Student: The target is a GIY-YIG domain-containing protein from Candidatus Pacearchaeota, or possibly one domain of it. The site spans several strands and a neighboring helical region, and the binder is a nanobody, numbered sequentially along its chain.

Target sequence: MAWGRKKSGSVYFLRSTRANGAKQTYTGSTTRSVSTRLGEHKKSIGTKKSWVGRGTGVRLIGSFPSKNPRKAEATIKMRRRERFGY

Starting nanobody: QVQLQESGGGLVQPGGSLRLSCAASGRTISDDFVSWFRQAPGKEREFVAVALPTGFGTFYADSVQGRFTVSRDDAKNTVYLQMNSLKPEDTAVYYCAITLPGGNVLNANYWGQGTQVTVSS

Tutor: Every structure and outcome here comes from computational prediction, with no measurement of binding. Each mutant is compared with the parent, the best design so far.

Student: What does Phe33Leu/Gly55Asp/Thr58Glu do to the nanobody? In CDR1, Phe33 rests on target Phe13, Ile61 and Gly62. In CDR2, Gly55's backbone hydrogen-bonds to target Tyr86, and Thr58 grazes Ile76.

Tutor: Predicted binding is much stronger, and this becomes the parent. Asp55 and Glu58 form salt bridges with target Arg15 and Arg83, respectively, while Leu33 gives up Phe13. Matching those positive charges probably helps, though no mutation is isolated.

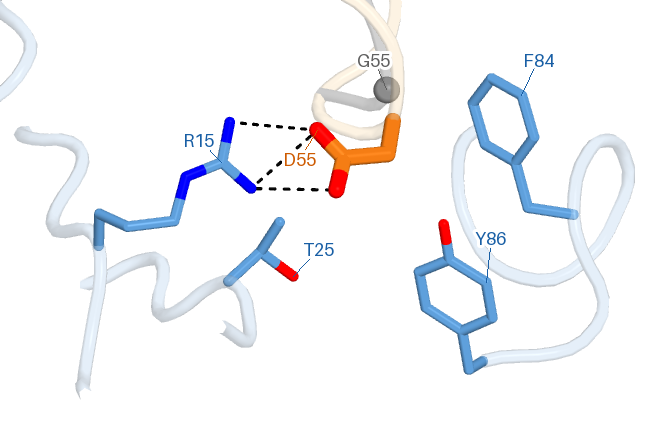
Gly55Asp, with the old residue gray, the new one orange, and target Arg15, Thr25, Phe84 and Tyr86 blue. These views use one predicted model apiece and draw its polar contacts as dashes; some don't hold up in repeat predictions, and the text doesn't count them.

Student: And Asp55Leu/Gly102Phe/Gly103Ser? Asp55 pairs with target Arg15, and the CDR3 glycines make backbone hydrogen bonds to target Ile61 and Ser63.

Tutor: It ranks far lower. Leu55 reaches target Phe84, and Phe102 reaches target Leu38 and Leu60, but that salt bridge and both backbone bonds disappear. The added hydrophobic contact apparently cannot replace them.

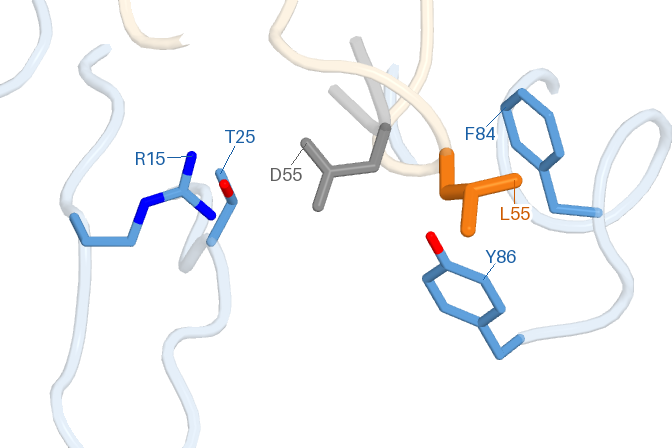
Asp55Leu beside target Arg15, Thr25, Phe84 and Tyr86.

Student: What about Ser30Arg/Thr54Tyr/Leu106Asn? Ser30 has no stable contact, Thr54 skims target Arg15, and Leu106 lies against target Phe64 and Pro65.

Tutor: It far outperforms the parent in silico and takes its place. Tyr54 covers target Arg15, Thr25 and Ile61, while binder Asp55 trades its salt bridge for hydrogen bonds to target Thr25 and Tyr86. Arg30 stays uninvolved and Asn106 keeps only Pro65, so the broad new ring is the likeliest contributor, though unproven.

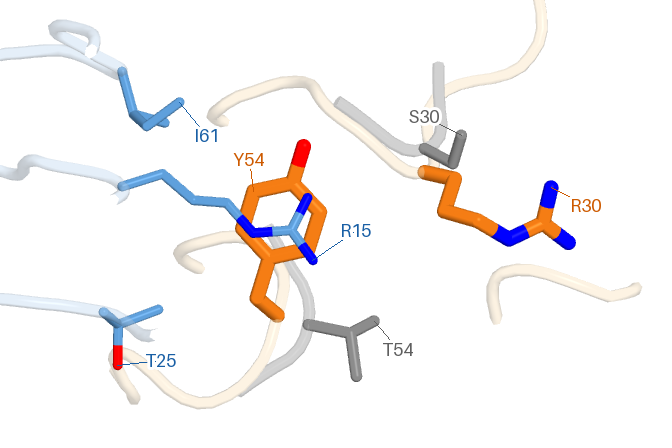
Thr54Tyr and Ser30Arg, with target Arg15, Thr25 and Ile61.

Student: How does Phe56Leu/Gly57Arg/Phe59Leu fare? Phe56 contacts target Phe13, Leu14, Thr25, Tyr26 and Ile61; Gly57 brushes Phe84; Phe59 sits against target Phe64, Ala72, Thr75 and Ile76.

Tutor: Predicted binding is much weaker. Both leucines reach less of the target, and Arg57 lands near target Arg79 and Arg83. Charge repulsion may compound the reduced packing.

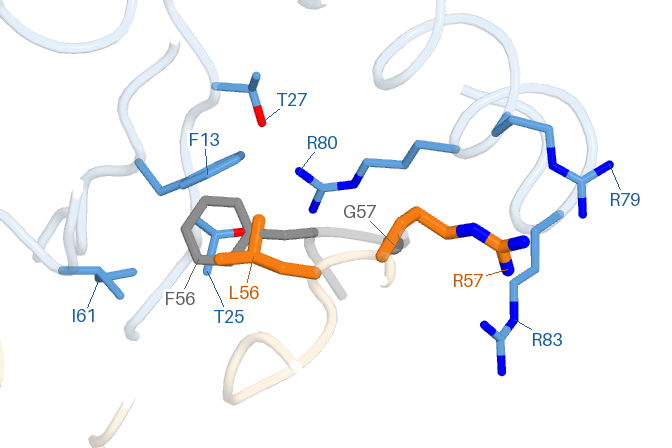
Phe56Leu and Gly57Arg among target residues including Phe13, Arg79 and Arg83.

Student: And Phe56Ser/Glu58Val/Pro101Val? Phe56 lies on the target's strands, Glu58 pairs with target Arg83, and Pro101 skirts target Arg59 through Ile61.

Tutor: This underperforms by a wide margin in silico. Ser56 retains only target Thr25, Val58 cannot form the salt bridge, and Val101 remains peripheral. Losing hydrophobic cover and a charge pair together is the probable cost.

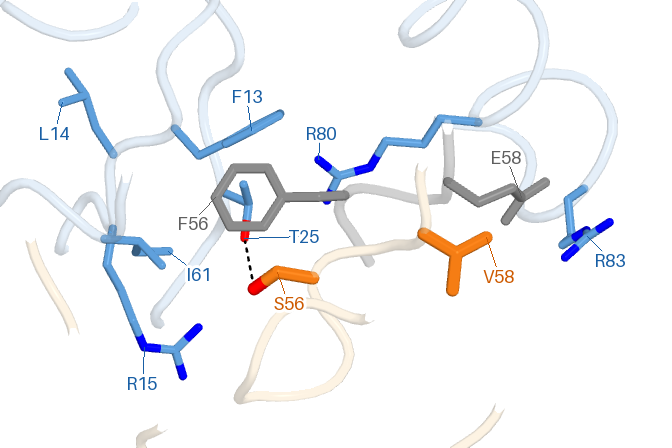
Phe56Ser and Glu58Val, with target residues including Phe13, Thr25 and Arg83.

Student: What happens with Asp55Phe/Glu58Leu/Phe59Val? The two acids bond to target Thr25, Tyr86 and Arg83, and Phe59 leans on the target's helix.

Tutor: It is predicted to weaken binding greatly. Phe55 and Leu58 still touch the target but lose those polar bonds, and Val59 misses target Ala72 and Thr75. Nonpolar bulk seems a poor substitute for the acids.

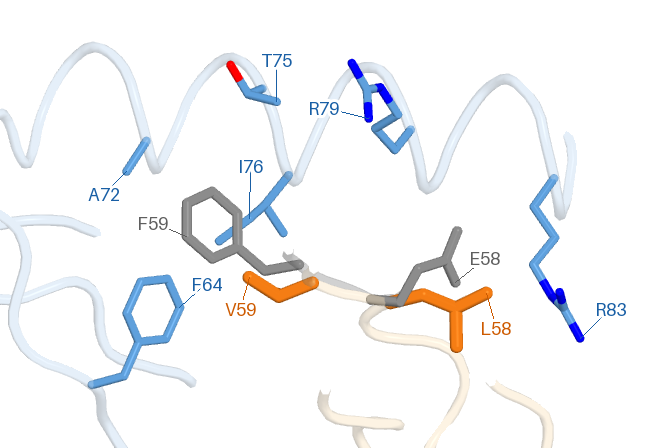
Phe59Val and Glu58Leu, with target residues including Phe64, Ile76 and Arg83.

Student: What of Leu52Tyr/Gly57Asp/Phe59Trp? Leu52 touches target Phe13, Gly57 is just within reach of Phe84, and Phe59 spans target Phe64 and the helix.

Tutor: The mutant ranks far lower, although Tyr52 adds target Phe64, Asp57 pairs with target Arg80, and Trp59 keeps the same partners. Binder Tyr54 and Asp55 lose target Thr25 and Tyr86, respectively, so the larger residues may displace CDR2.

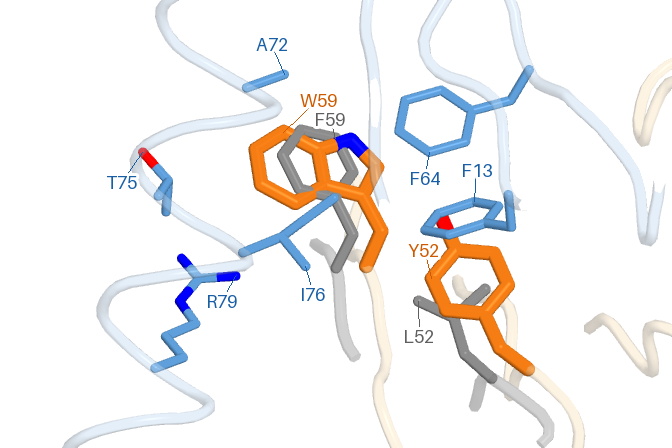
Phe59Trp and Leu52Tyr, with target residues including Phe13, Phe64 and Ile76.

Student: And Tyr54Ser/Asp55Gly/Glu58Thr? Between them, these residues engage target Arg15, Thr25, Ile61, Arg83, Phe84 and Tyr86.

Tutor: Predicted binding is far weaker. None of the replacements holds a lasting contact, and the nanobody shifts on the target. Together, the parent's three side chains appear to anchor its position.

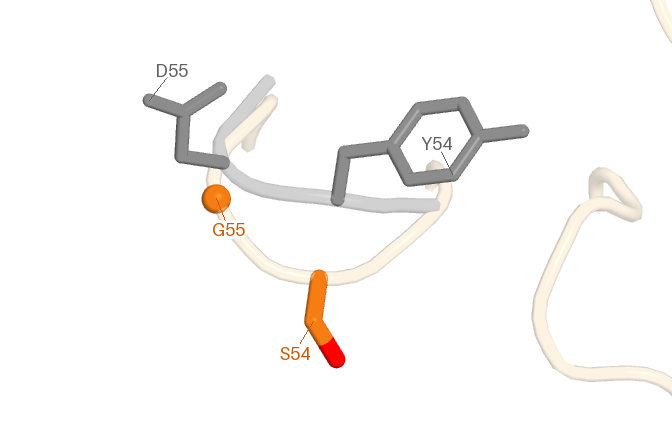
Asp55Gly and Tyr54Ser, with the old binder overlaid on the new pose and no target residue near enough to draw.

Student: How about Leu33Phe/Tyr54Ser/Asp55Gly? Leu33 contacts target Ile61 and Gly62, while Tyr54 and Asp55 both meet target Thr25, among other partners.

Tutor: It falls far below the parent in rank. Phe33 regains target Phe13, but Ser54 disengages and Gly55 offers only a backbone bond to Tyr86. Keeping binder Glu58 is seemingly not enough to offset those losses.

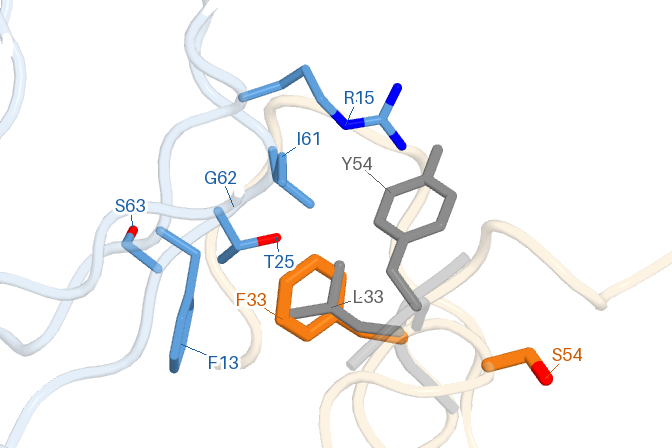
Leu33Phe and Tyr54Ser, with target residues including Phe13, Arg15 and Ile61.

Student: What does Pro53Val/Asp55Leu/Phe59Tyr do? Pro53 rests on target Ile61, Asp55 bonds to target Thr25 and Tyr86, and Phe59 meets the helix.

Tutor: It is predicted to weaken binding sharply. Tyr59 preserves the ring's contacts, but Leu55 loses the hydrogen bonds, Val53 hardly reaches Ile61, and binder Phe56 lets go of target Leu14 and Ile61. CDR2 probably sits less snugly.

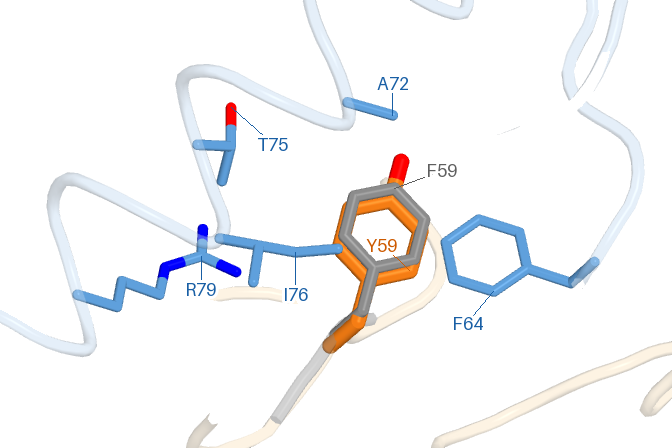
Phe59Tyr beside target Phe64, Ala72, Thr75, Ile76 and Arg79.

Student: And Leu33His/Phe59Trp/Gly102Leu? Leu33 touches target Ile61 and Gly62, Phe59 the helix, and Gly102 the backbone of target Leu60 and Ile61.

Tutor: In silico, it underperforms heavily. His33 and Trp59 remain in contact, but Leu102 detaches, and binder Gly103 and Val105 lose their backbone bonds to target Ser63. Glycine can adopt backbone shapes that leucine disfavors, which may explain why this pairing unravels.

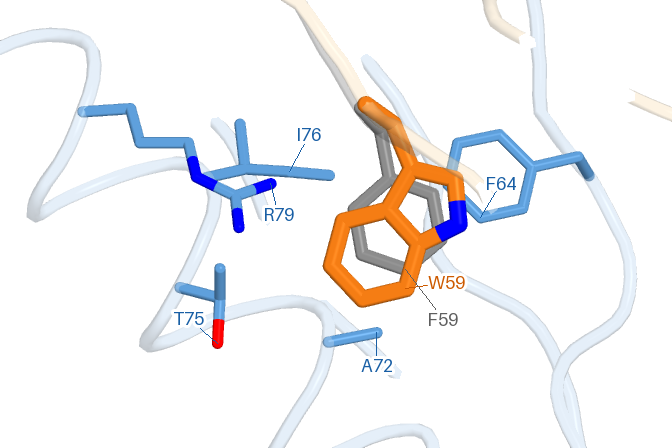
Phe59Trp beside target Phe64, Ala72, Thr75, Ile76 and Arg79.

Student: What about Leu52Ile/Tyr54Asp/Gly103Asp? Leu52 meets target Phe13, Tyr54 covers target Arg15, Thr25 and Ile61, and Gly103 bonds to Ser63.

Tutor: Predicted binding is much weaker. Ile52 and Asp103 keep those contacts, but Asp54 has only a salt bridge to Arg15, and binder Gly102 loses its bond to target Leu60. A charge pair here may be worth less than the ring's packing.

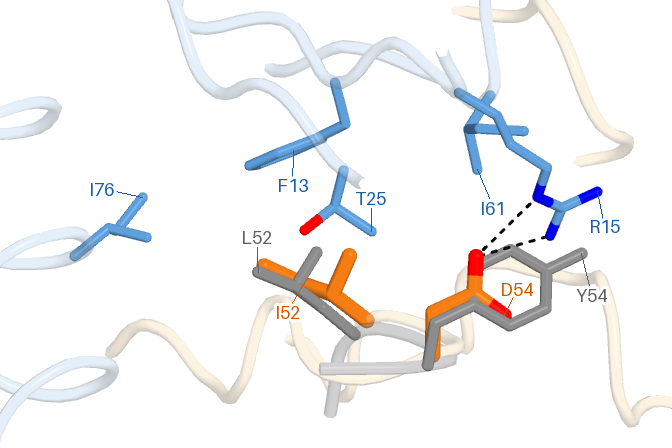
Tyr54Asp and Leu52Ile, with target residues including Phe13, Arg15 and Ile61.

Student: How does Leu52Met/Phe59Leu/Leu100Tyr compare? Leu52 contacts target Phe13, Phe59 spans target Phe64 and the helix, and Leu100 grazes Ile61.

Tutor: It ranks much lower. Met52 and Tyr100 find no new partners, while Leu59 keeps target Phe64 and Ile76 but loses Ala72 and Thr75. Shorter reach toward the helix is a plausible cause.

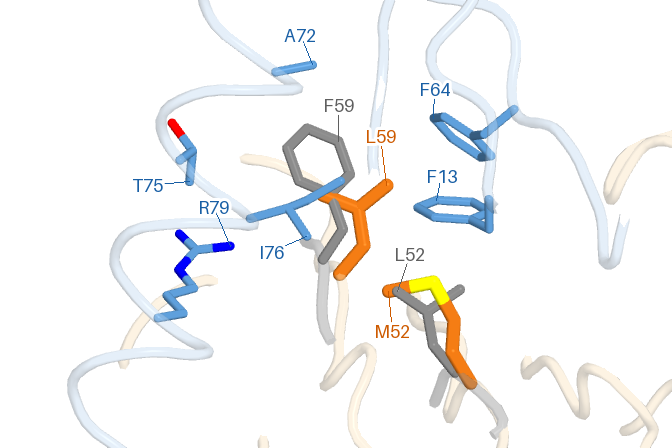
Phe59Leu and Leu52Met, with target residues including Phe13, Ala72 and Thr75.

Student: And Leu52Tyr/Gly103Ser/Asn104Ser? Leu52 lies on target Phe13, Gly103 bonds to target Ser63, and Asn104 skims target Ser63 through Pro65.

Tutor: These mutations are predicted to weaken binding greatly. Tyr52 adds target Phe64, but Ser103 loses the backbone bond, and binder Phe59 slips off target Ala72 and Thr75. Crowding by the tyrosine and disturbed CDR3 pairing could both contribute.

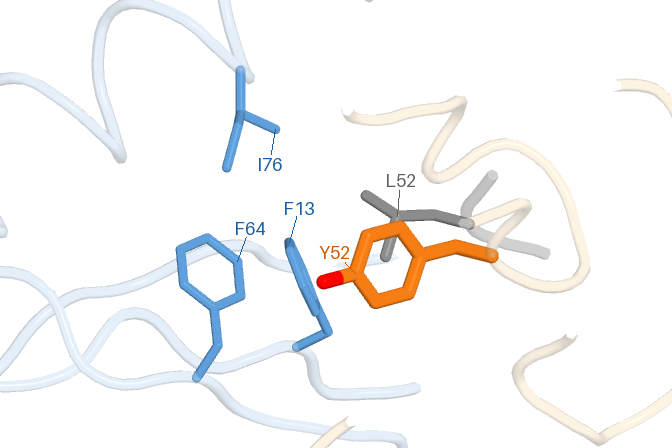
Leu52Tyr beside target Phe13, Phe64 and Ile76.

Student: What happens with Phe56Leu/Val105Ile/Asn106Asp? Phe56 covers the target's strands, Val105 engages target Ser63 and Phe64, and Asn106 touches Pro65.

Tutor: It ranks about level, so the parent stays. Leu56 keeps target Phe13, Thr25 and Ile61, and the other two positions retain their contacts. Leucine seems adequate here, suggesting that the drop with Phe56Leu/Gly57Arg/Phe59Leu owes more to its other mutations.

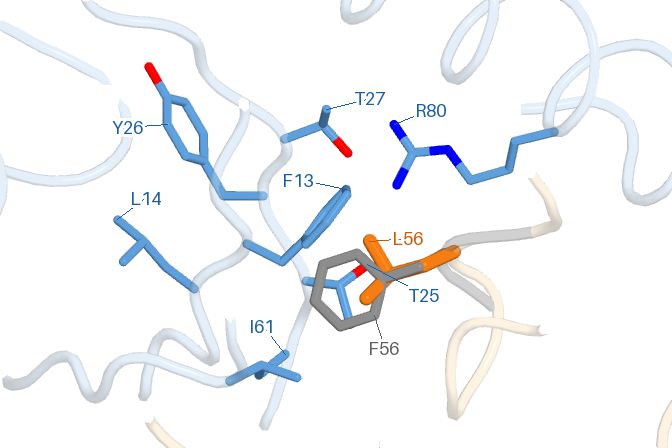
Phe56Leu among target residues including Phe13, Thr25 and Ile61.

Student: What of Leu33Phe/Tyr54Thr/Asp55Gly? Leu33 touches target Ile61 and Gly62, while Tyr54 and Asp55 hold the patch around target Thr25.

Tutor: Restoring these starting residues makes predicted binding far weaker. Phe33 recovers target Phe13, but Thr54 has no stable partner and Gly55 keeps just a backbone bond. As with serine, a small residue at 54 beside glycine probably leaves that patch underused.

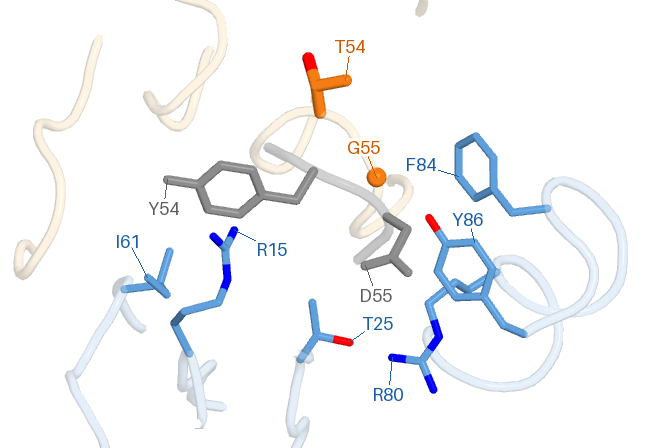
Asp55Gly and Tyr54Thr, with target residues including Arg15, Thr25 and Tyr86.

Student: And Leu33Pro/Phe56Ile/Leu100Ser? All three touch target Ile61, Leu100 only lightly, and Phe56 extends across the neighboring strands.

Tutor: It underperforms in silico, though less severely than the other losing mutants. Pro33 and Ser100 only graze Ile61, and Ile56 holds just target Phe13 and Thr25. Thinner packing over Ile61, which leucine at 56 still reaches, may be responsible.

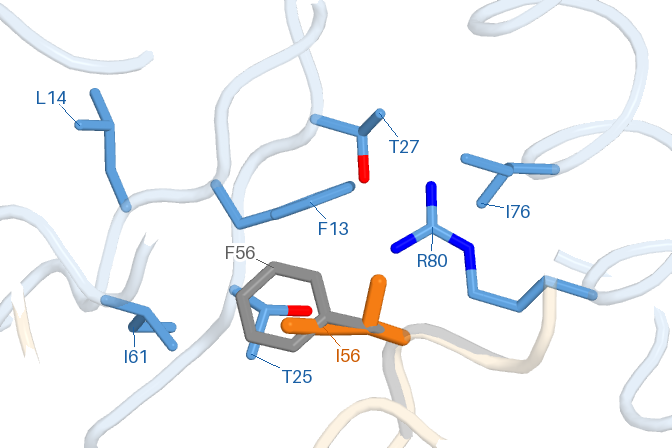
Phe56Ile among target residues including Phe13, Thr25 and Ile61.

Student: Which design is best overall?

Tutor: The one carrying Ser30Arg/Phe33Leu/Thr54Tyr/Gly55Asp/Thr58Glu/Leu106Asn. It ranks far higher than the start, and its interface is predicted with confidence.

Its sequence: QVQLQESGGGLVQPGGSLRLSCAASGRTIRDDLVSWFRQAPGKEREFVAVALPYDFGEFYADSVQGRFTVSRDDAKNTVYLQMNSLKPEDTAVYYCAITLPGGNVNNANYWGQGTQVTVSS

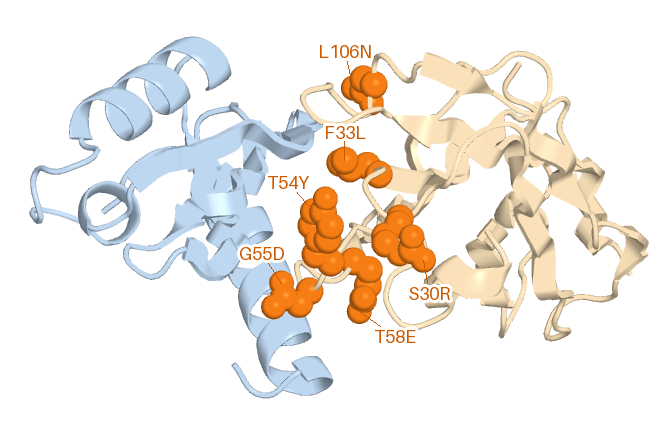
The final complex, with the target pale blue, the binder pale orange, and side chains that differ from the start as orange spheres.

Student: So what does this target want from a binder?

Tutor: The predictions favor a CDR2 that combines packing with well-placed acids. Tyr54 covers target Arg15, Thr25 and Ile61, Asp55 hydrogen-bonds to target Thr25 and Tyr86, and Glu58 pairs with target Arg83. Binder position 56 suits phenylalanine or apparently leucine, while 59 suits phenylalanine, bridging target Phe64 and the helix. Binder Leu33, Leu52 and Pro53 complete the hydrophobic surface. In CDR3, the predictions favor Gly102 and Gly103, which join Val105 in backbone pairing with the target strand from Leu60 to Ser63.

They disfavor stripping away the ring at binder position 54 or the acids at 55 and 58, resizing Phe59, enlarging Leu52, adding side chains to those CDR3 glycines, and placing positive charge near target Arg79 and Arg83. Because the mutations come in groups, each single-position preference remains an inference.